Researcher: The target is a HEPN domain-containing protein from an Elusimicrobiota bacterium, possibly just one domain of it.

Target sequence: MEQKENLRELLAQGRLKPHKATAQGIGKLFAVVERDLVDAKVEGISLDRRFTIAYNVALQAGRALLAAEGYRTSGQAHHATIFQALRNLLGQEHHHLLDYMDDCRSKRNLAEYMGTEIASKQETEELIEEAQSFADLARSLIRRNYPHLLV

Starting minibinder, 71 residues: SREKERLLERFERTLELFEELLEAARRGEGSEEARRLAEERDDDDDDDDVFSADNLEKMIKILRRLIARLQ

The predicted pose of the binder on its target:
């Protein structure tokens, strides 16, 4: 079984940095989340595009939750670091969902490299549903633990 | 069928490349090919660890599954 890097290691490597979130910043991230959830359901665009848009929902919701927890990733957007950090911050009951999102990250990366459909219809529809659930989870946790960031 | 054969060929060529990149990574050898491919990606939302050993392993697994379905 492969071990995930803990928060201390991510901070030491400079992949994660302390960050003070603002309600305005969190609000902008959730505005993107809400827009992309609508866009991911649009008929007439390829499954690949719908999959990538749904993945972006999970990514931005994860960034919002990570920011509320007091952290940001360093440099260019480091997708894997977001899910790794959250895995260390959230309870074990959420680890399956975070591992699922990391697998979707790899599928999205392959799809963008190949420029062709990689995800099936079933996989795309599943991600749309799971991304909605993850966004709801992120919002609920922020509301519970950092209500001043949701205005 | 002809379109399916072209897609299969693309997947197989990509699988060979990723397997070579993965073997180089496991030997501790930095690959100029991996660095060049990473630099060609210019997107703020791109994962900058795409060609890591871990991600290569995952993408190889996906490719093998797709190839199996096309045969």
């Amino acid at each position: 079984m492969e071990q995930k890097e803990n928060l201390r290691e991510l901070l030491a490597q400079g992949r994660l940095k302390p960050h003070k979130a603002t309600a305005q910043g969190i609000g902008k991230l959730f505005a993107v989340v809400e827009r992309d959830l609508v866009d991911a359901k649009v008929e007439g665009i390829s499954l690949d595009r719908r999959f990538t848009i749904a993945y972006n929902v999970a990514l931005q919701a994860g960034r919002a939750l990570l920011a509320a927890e007091g952290y940001r990733t360093s440099g260019q957007a480091h997708h894997a670091t977001i899910f790794q950090a959250l895995r260390n911050l959230l309870g074990q009951e959420h680890h399956h969902l975070l591992d699922y999102m990391d697998d979707c990250r790899s599928k999205r990366n392959l799809a963008e490299y190949m420029g062709t459909e990689i995800a099936s219809k079933q996989e795309t529809e599943e991600l749309i549903e799971e991304a909605q659930s993850f966004a709801d989870l992120a919002r609920s946790l922020i509301r519970r633990n950092y209500p001043h960031l949701l205005v | 069928s002809r379109e399916k054969e072209r897609l299969l060929e693309r997947f197989e060529r990509t699988l060979e490349l990723f397997e070579e990149l993965l073997e180089a990574a496991r030997r501790g050898e930095g690959s100029e090919e991996a660095r060049r491919l990473a630099e060609e990606r210019d997107d703020d939302d791109d994962d900058d660890d795409v060609f890591s050993a871990d991600n290569l392993e995952k993408m190889i697994k996906i490719l093998r599954r797709l190839i199996a379905r096309l045969q």

What does the site look like?

Modeller: It is mostly helical. The binder's first and third helices cover a hydrophobic patch formed by the target's L110, Y113, M114 and I118, while an aspartate-rich binder loop lies along the target's H79, R105, R108, N109 and E112. Every structure and outcome here is predicted, not measured.

Researcher: With that as our working design, is binding preserved in the D43N, F51L, M59L variant?

Modeller: No, predicted binding is reduced. Originally, binder F51 rests on target Y113, binder M59 on target N109 and L110, and binder D43 near target E112. The variant has no reliable pose. Leucine may fit these surfaces less well, but no single mutation can be blamed.

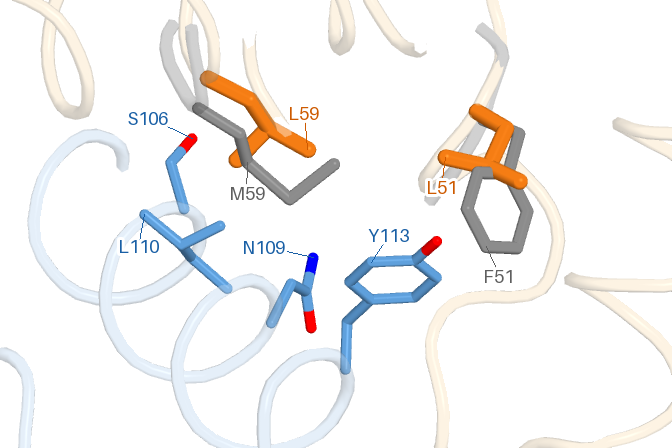
M59L and F51L beside target S106, N109, L110 and Y113, with old side chains gray, new ones orange and target residues blue. Dashes in these pictures mark polar contacts in a single prediction; the description keeps to bonds found in a majority of the models.

Researcher: Does F18Y with D46Y damage the interface?

Modeller: Yes, predicted binding suffers badly. Binder F18 normally meets target L110 and Y113, and binder D46 forms a salt bridge with target R108. The variant cannot be placed confidently, so a hydroxyl intruding on the hydrophobic patch is only one possible cause.

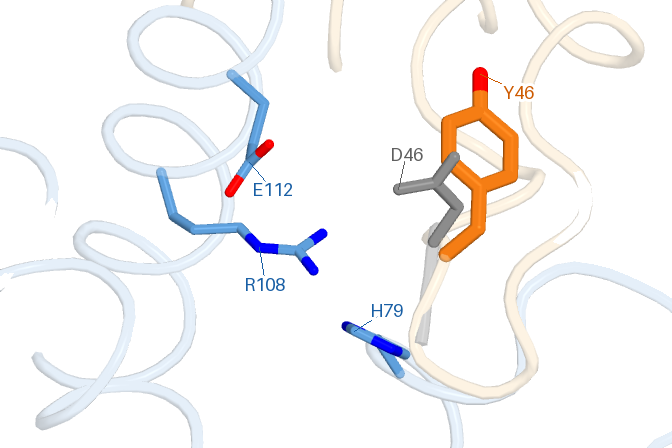
D46Y with target H79, R108 and E112.

Researcher: If built, would F18L with V50A beat the working design?

Modeller: Probably not; it is expected to fall short. Binder position 18 moves from target L110 and Y113 to M114, which binder R10 and F11 leave. Binder A50 keeps target N109 and adds Y113. Losing the aromatic ring may shift the first helix, though the two mutations aren't separated.

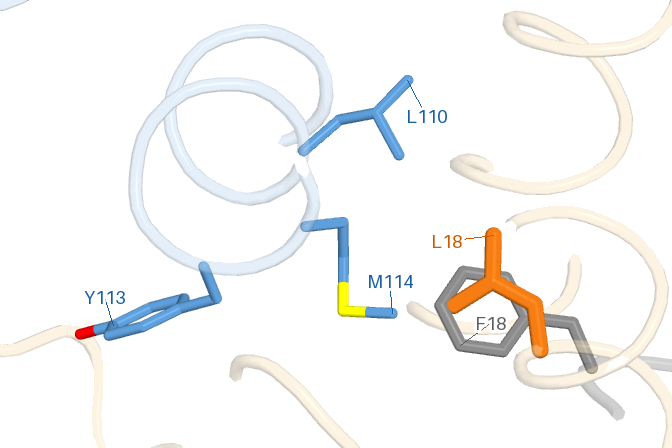
F18L with target L110, Y113 and M114.

Researcher: What verdict would you give D44I with D46K?

Modeller: Favourable; predicted binding goes up, and this becomes the working design. Binder D44 has no stable partner, whereas I44 lies against target Y113. Binder K46 gives up the salt bridge to target R108 but removes a negative charge near target E112. Binder R41 trades its salt bridge with target E112 for a hydrogen bond to the backbone of Y113. Added hydrophobic contact and reduced repulsion could both contribute.

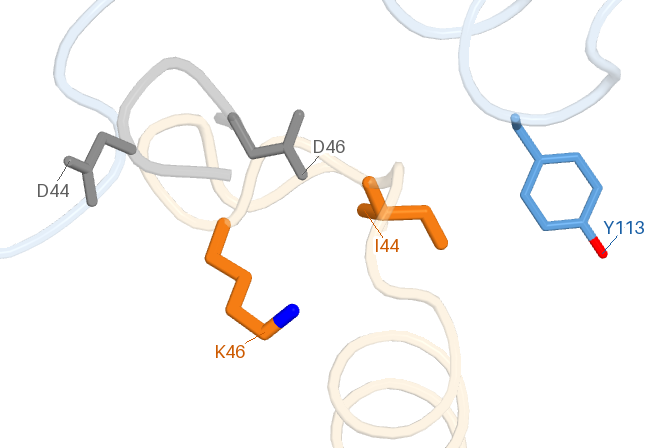
D46K and D44I with target Y113, the old binder laid onto the new pose.

Researcher: Claim: the R10P, D43S, L66Y variant binds better. Agree or disagree?

Modeller: Disagree; it is predicted to bind far worse, with no dependable pose. In the working design, binder R10 hydrogen-bonds to the backbone of target M114, binder L66 meets target I118, and binder D43 only grazes target E112. Proline may disrupt the first helix, and tyrosine may be too bulky.

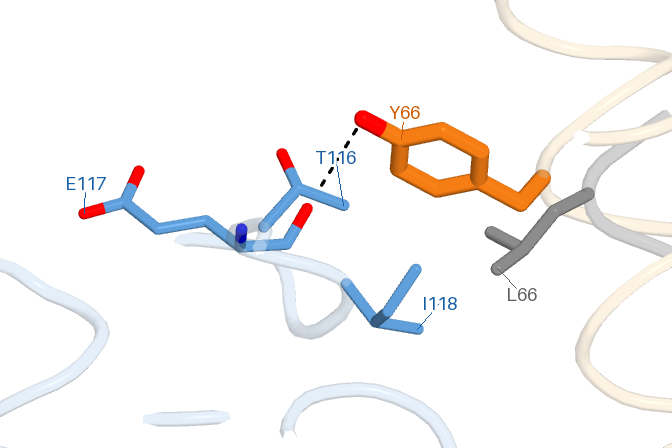
L66Y with target T116, E117 and I118.

Researcher: Is binding preserved with D45T?

Modeller: Preserved and improved in the prediction, so it is carried forward. Binder D45 hydrogen-bonds to target H79 and pairs with target R108, but also sits near the target's negative E112. Threonine makes no lasting contact. Apparently, shedding charge from this acidic loop is worth more than those interactions.

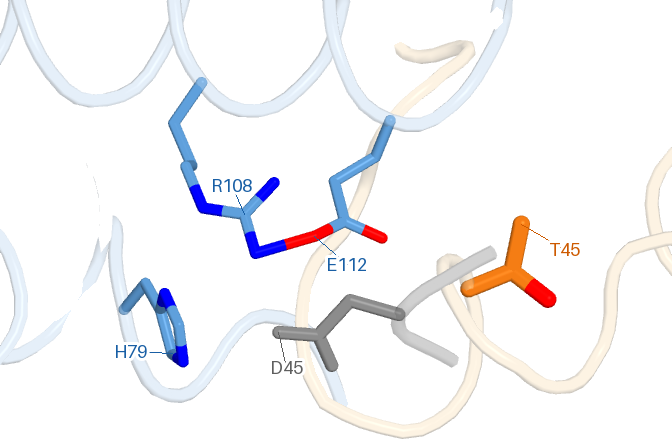
D45T with target H79, R108 and E112.

Researcher: Can you tell me whether R41A with D48E damages the interface?

Modeller: Yes, modelled binding drops sharply. Alanine loses binder R41's hydrogen bonds to the backbone of target E112 and Y113, while binder E48 keeps the aspartate's salt bridge to target R105. That suggests R41A is responsible, though a pair cannot establish it.

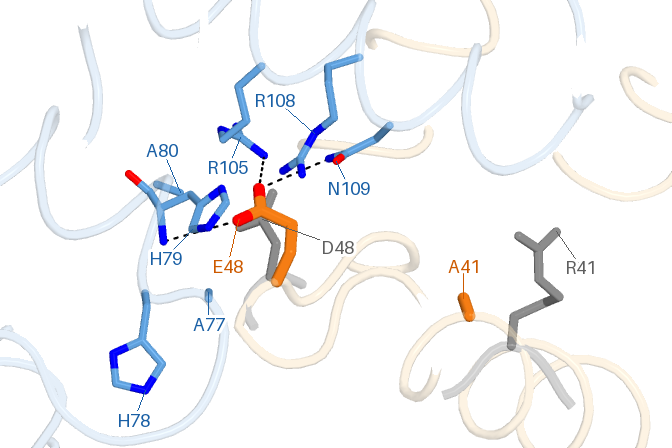
D48E and R41A with target H79, R105, R108 and N109.

Researcher: Would R41A alone beat the working design?

Modeller: Probably not; it is predicted to fall far short. No trustworthy pose remains, and this time the arginine's loss is isolated. Its long side chain lies on target Y113 and donates hydrogen bonds to the target backbone, plausibly anchoring the loop in a way alanine cannot.

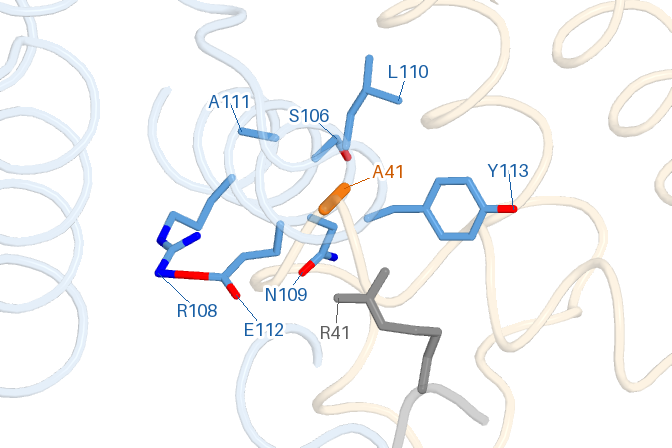
R41A laid onto the earlier design's pose, with target residues including E112 and Y113.

Researcher: Your verdict on K58N?

Modeller: Unfavourable; computed binding goes down. Binder K58, in the third helix, forms a salt bridge with target D102 and rests on S106. The shorter, neutral asparagine hydrogen-bonds to target S106, which seems a poor exchange for the charge pair.

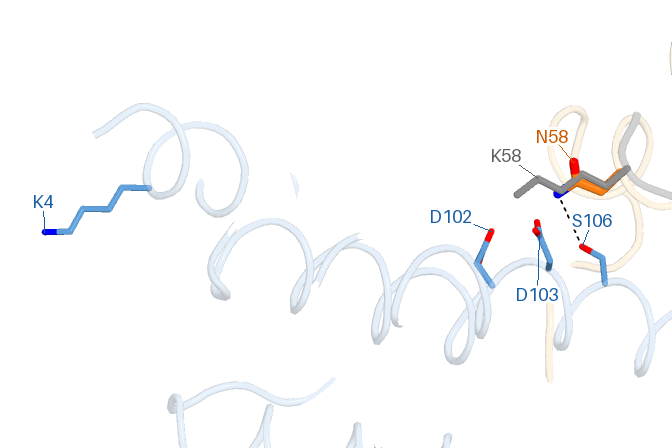
K58N with target K4, D102, D103 and S106.

Researcher: Claim: D48E alone makes a better binder. Agree?

Modeller: Disagree; predicted binding is about equal, so the working design stays. Either acid at binder position 48 lies against target H79, pairs with R105 and hydrogen-bonds to N109. Keeping those contacts may be why losing the hydrogen bond to target A80's backbone is tolerated.

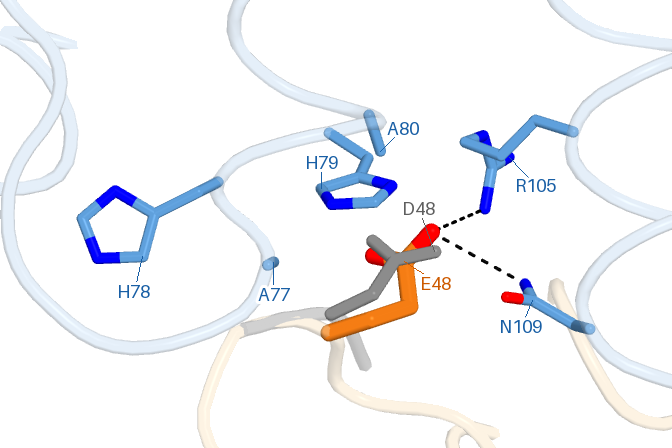
D48E with target H79, A80, R105 and N109.

Researcher: Does binding survive D49L with K58Q?

Modeller: It is predicted to be greatly reduced. Binder position 49 leaves target A77 and only brushes Y113, and binder Q58 loses the salt bridge to target D102. The binder loop also loses hydrogen bonds to the backbone of target H79 and A80. A disturbed loop may compound the missing charge pair.

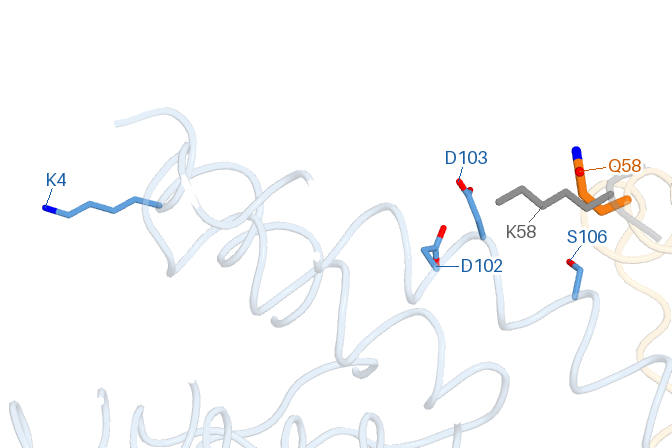
K58Q with target K4, D102, D103 and S106.

Researcher: Do R10K, D48G and D54E together harm the interface?

Modeller: Yes, binding is expected to suffer. Binder K10 retains the hydrogen bond to target M114, and binder E54 has no persistent contact. Binder G48, however, loses the interactions with target H79, A80, R105 and N109. That looks the likeliest cause, although it isn't isolated.

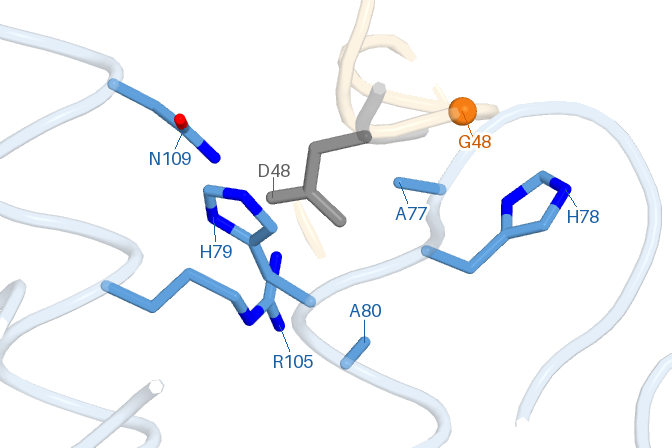
D48G with target H79, A80, R105 and N109.

Researcher: Assuming the L17Y, A25L, D48E variant were built, would it beat the working design?

Modeller: Most likely, yes; predicted binding improves, and all three mutations are kept. Binder E48 holds target R105 and N109 and gains a backbone-to-backbone hydrogen bond with target Q76. Yet D48E alone is neutral, binder Y17 only skims target Y113, and binder L25 has no regular target partner. The contacts don't fully explain this gain.

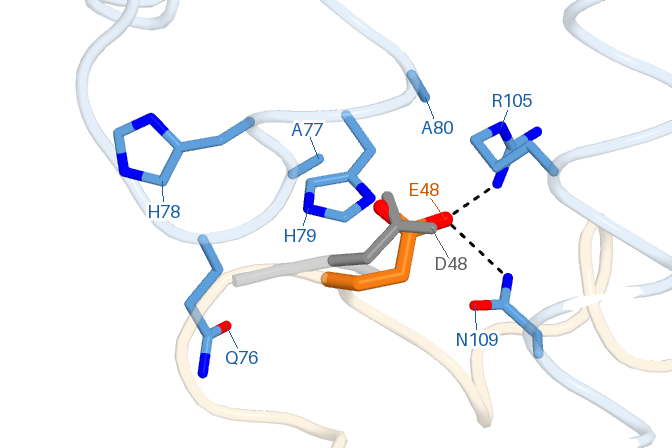
D48E with target Q76, H79, R105 and N109.

Researcher: What is the verdict on R41A in this new background?

Modeller: Strongly unfavourable; predicted binding falls steeply, and the pose becomes uncertain. Binder R41 still bonds to the backbone of target E112 and Y113 in the working design, and the newer mutations apparently cannot cover for it.

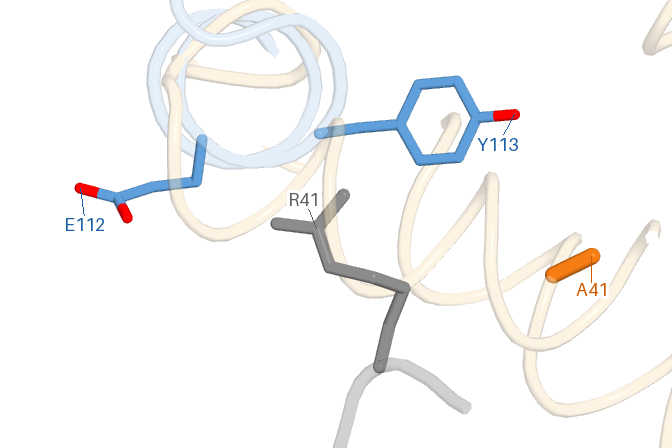
R41A laid onto the earlier design's pose, with target E112 and Y113.

Researcher: Claim: Y17I, F18I and N55Q together improve binding. Agree or disagree?

Modeller: Disagree; modelled binding is far worse, without a reliable pose to inspect. Beforehand, binder F18 sits against target Y113, which binder Y17 hardly reaches, and binder N55 hydrogen-bonds to target R105. Two adjacent beta-branched isoleucines may suit the helix poorly, or the longer glutamine may misplace its amide.

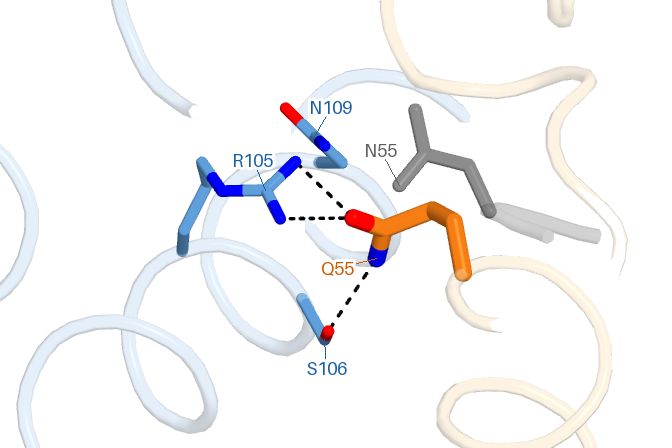
N55Q with target R105, S106 and N109.

Researcher: Is binding preserved with G30Q?

Modeller: No, it is much reduced in the prediction. Neither residue at this binder loop position engages the target, yet binder R41 loses its hydrogen bonds to the target backbone and binder I44 shifts toward target R63 and H78. Glycine allows backbone angles that other residues resist, so the effect may travel through the binder's shape.

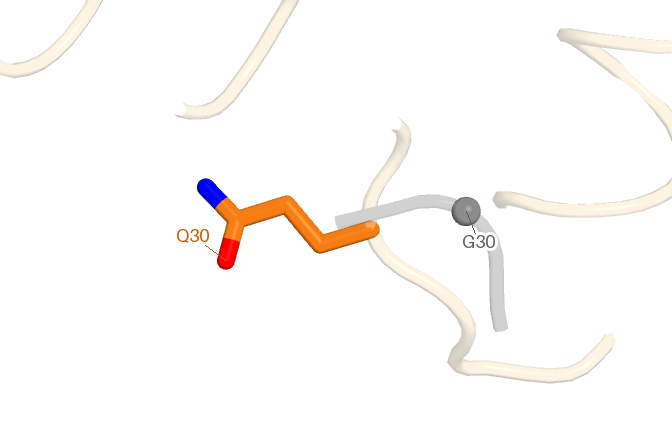
G30Q, with no target residue close enough to be drawn.

Researcher: Does L66V with R69M damage the interface?

Modeller: Yes, binding is predicted to suffer heavily. Binder V66 scarcely reaches target I118, where leucine fits snugly, and binder M69 loses the arginine's marginal contact with target E123. Binder E48 also loses its hydrogen bond to target N109. Valine's shorter reach and weaker helix preference may matter, but either mutation could contribute.

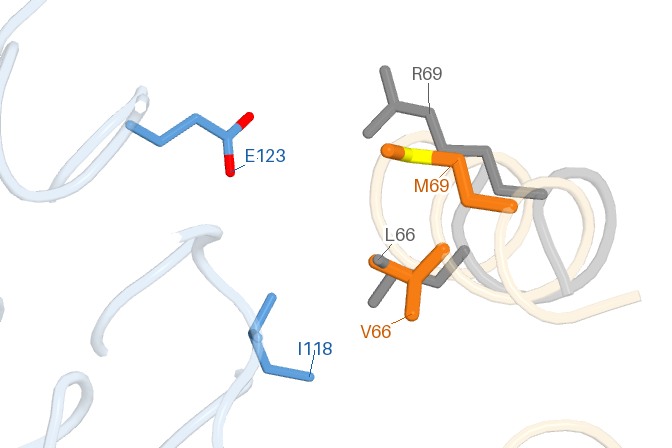
L66V and R69M with target I118 and E123.

Researcher: Would a K46G variant beat the working design?

Modeller: Probably not; it is expected to fall far short. Binder K46 only grazes target Q76, and glycine's contacts are faint too. Elsewhere, binder R41 loses its bond to target E112, binder I44 leaves target Y113, and binder E48 leaves target H79. Glycine's flexibility may let the loop rearrange, and a new salt bridge between binder D47 and target R105 seems not to compensate.

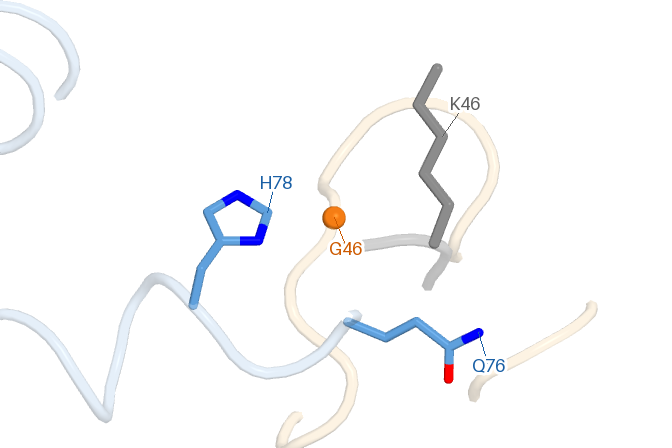
K46G with target Q76 and H78.

Researcher: Which design is best overall?

Modeller: The one carrying L17Y, A25L, D44I, D45T, D46K and D48E. It is predicted to bind far better than the start, with a confidently modelled interface.

Final sequence: SREKERLLERFERTLEYFEELLEALRRGEGSEEARRLAEERDDITKDEDVFSADNLEKMIKILRRLIARLQ

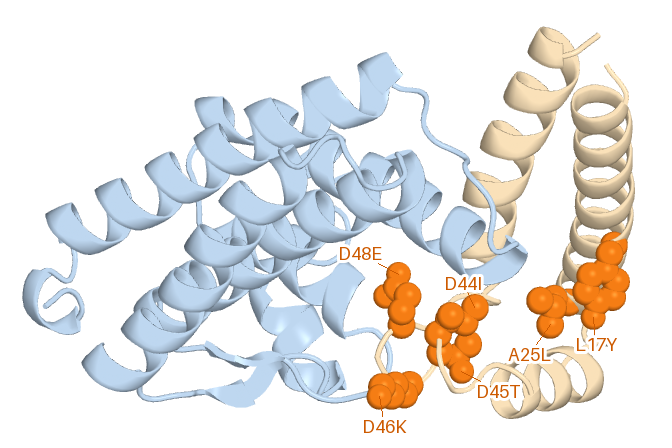
The whole final complex, with the target pale blue, the binder pale orange and side chains that differ from the start as orange spheres.

Researcher: So what does this target want from a binder?

Modeller: The predictions favour hydrophobic cover for the target's L110, Y113, M114 and I118, supplied by binder F11, F18, I44, F51, M59, I62, L63 and L66. The evidence for particular side chains there comes from contacts and combined mutations. Single mutations more directly support arginine at binder position 41, bonding to the backbone of target E112 and Y113, and lysine at 58, facing target D102. Binder position 48 appears to want an acid, of either length, for target R105.

Nearby, the predictions favour a less acidic binder loop, with I44, T45 and K46 replacing aspartates. Residues with little target contact matter too, probably through shape, so they favour keeping glycine at binder position 30 and avoiding it at 46. More tentatively, they argue against proline in the first helix, losing the aromatic rings at 18 and 51, or changing the size of L66.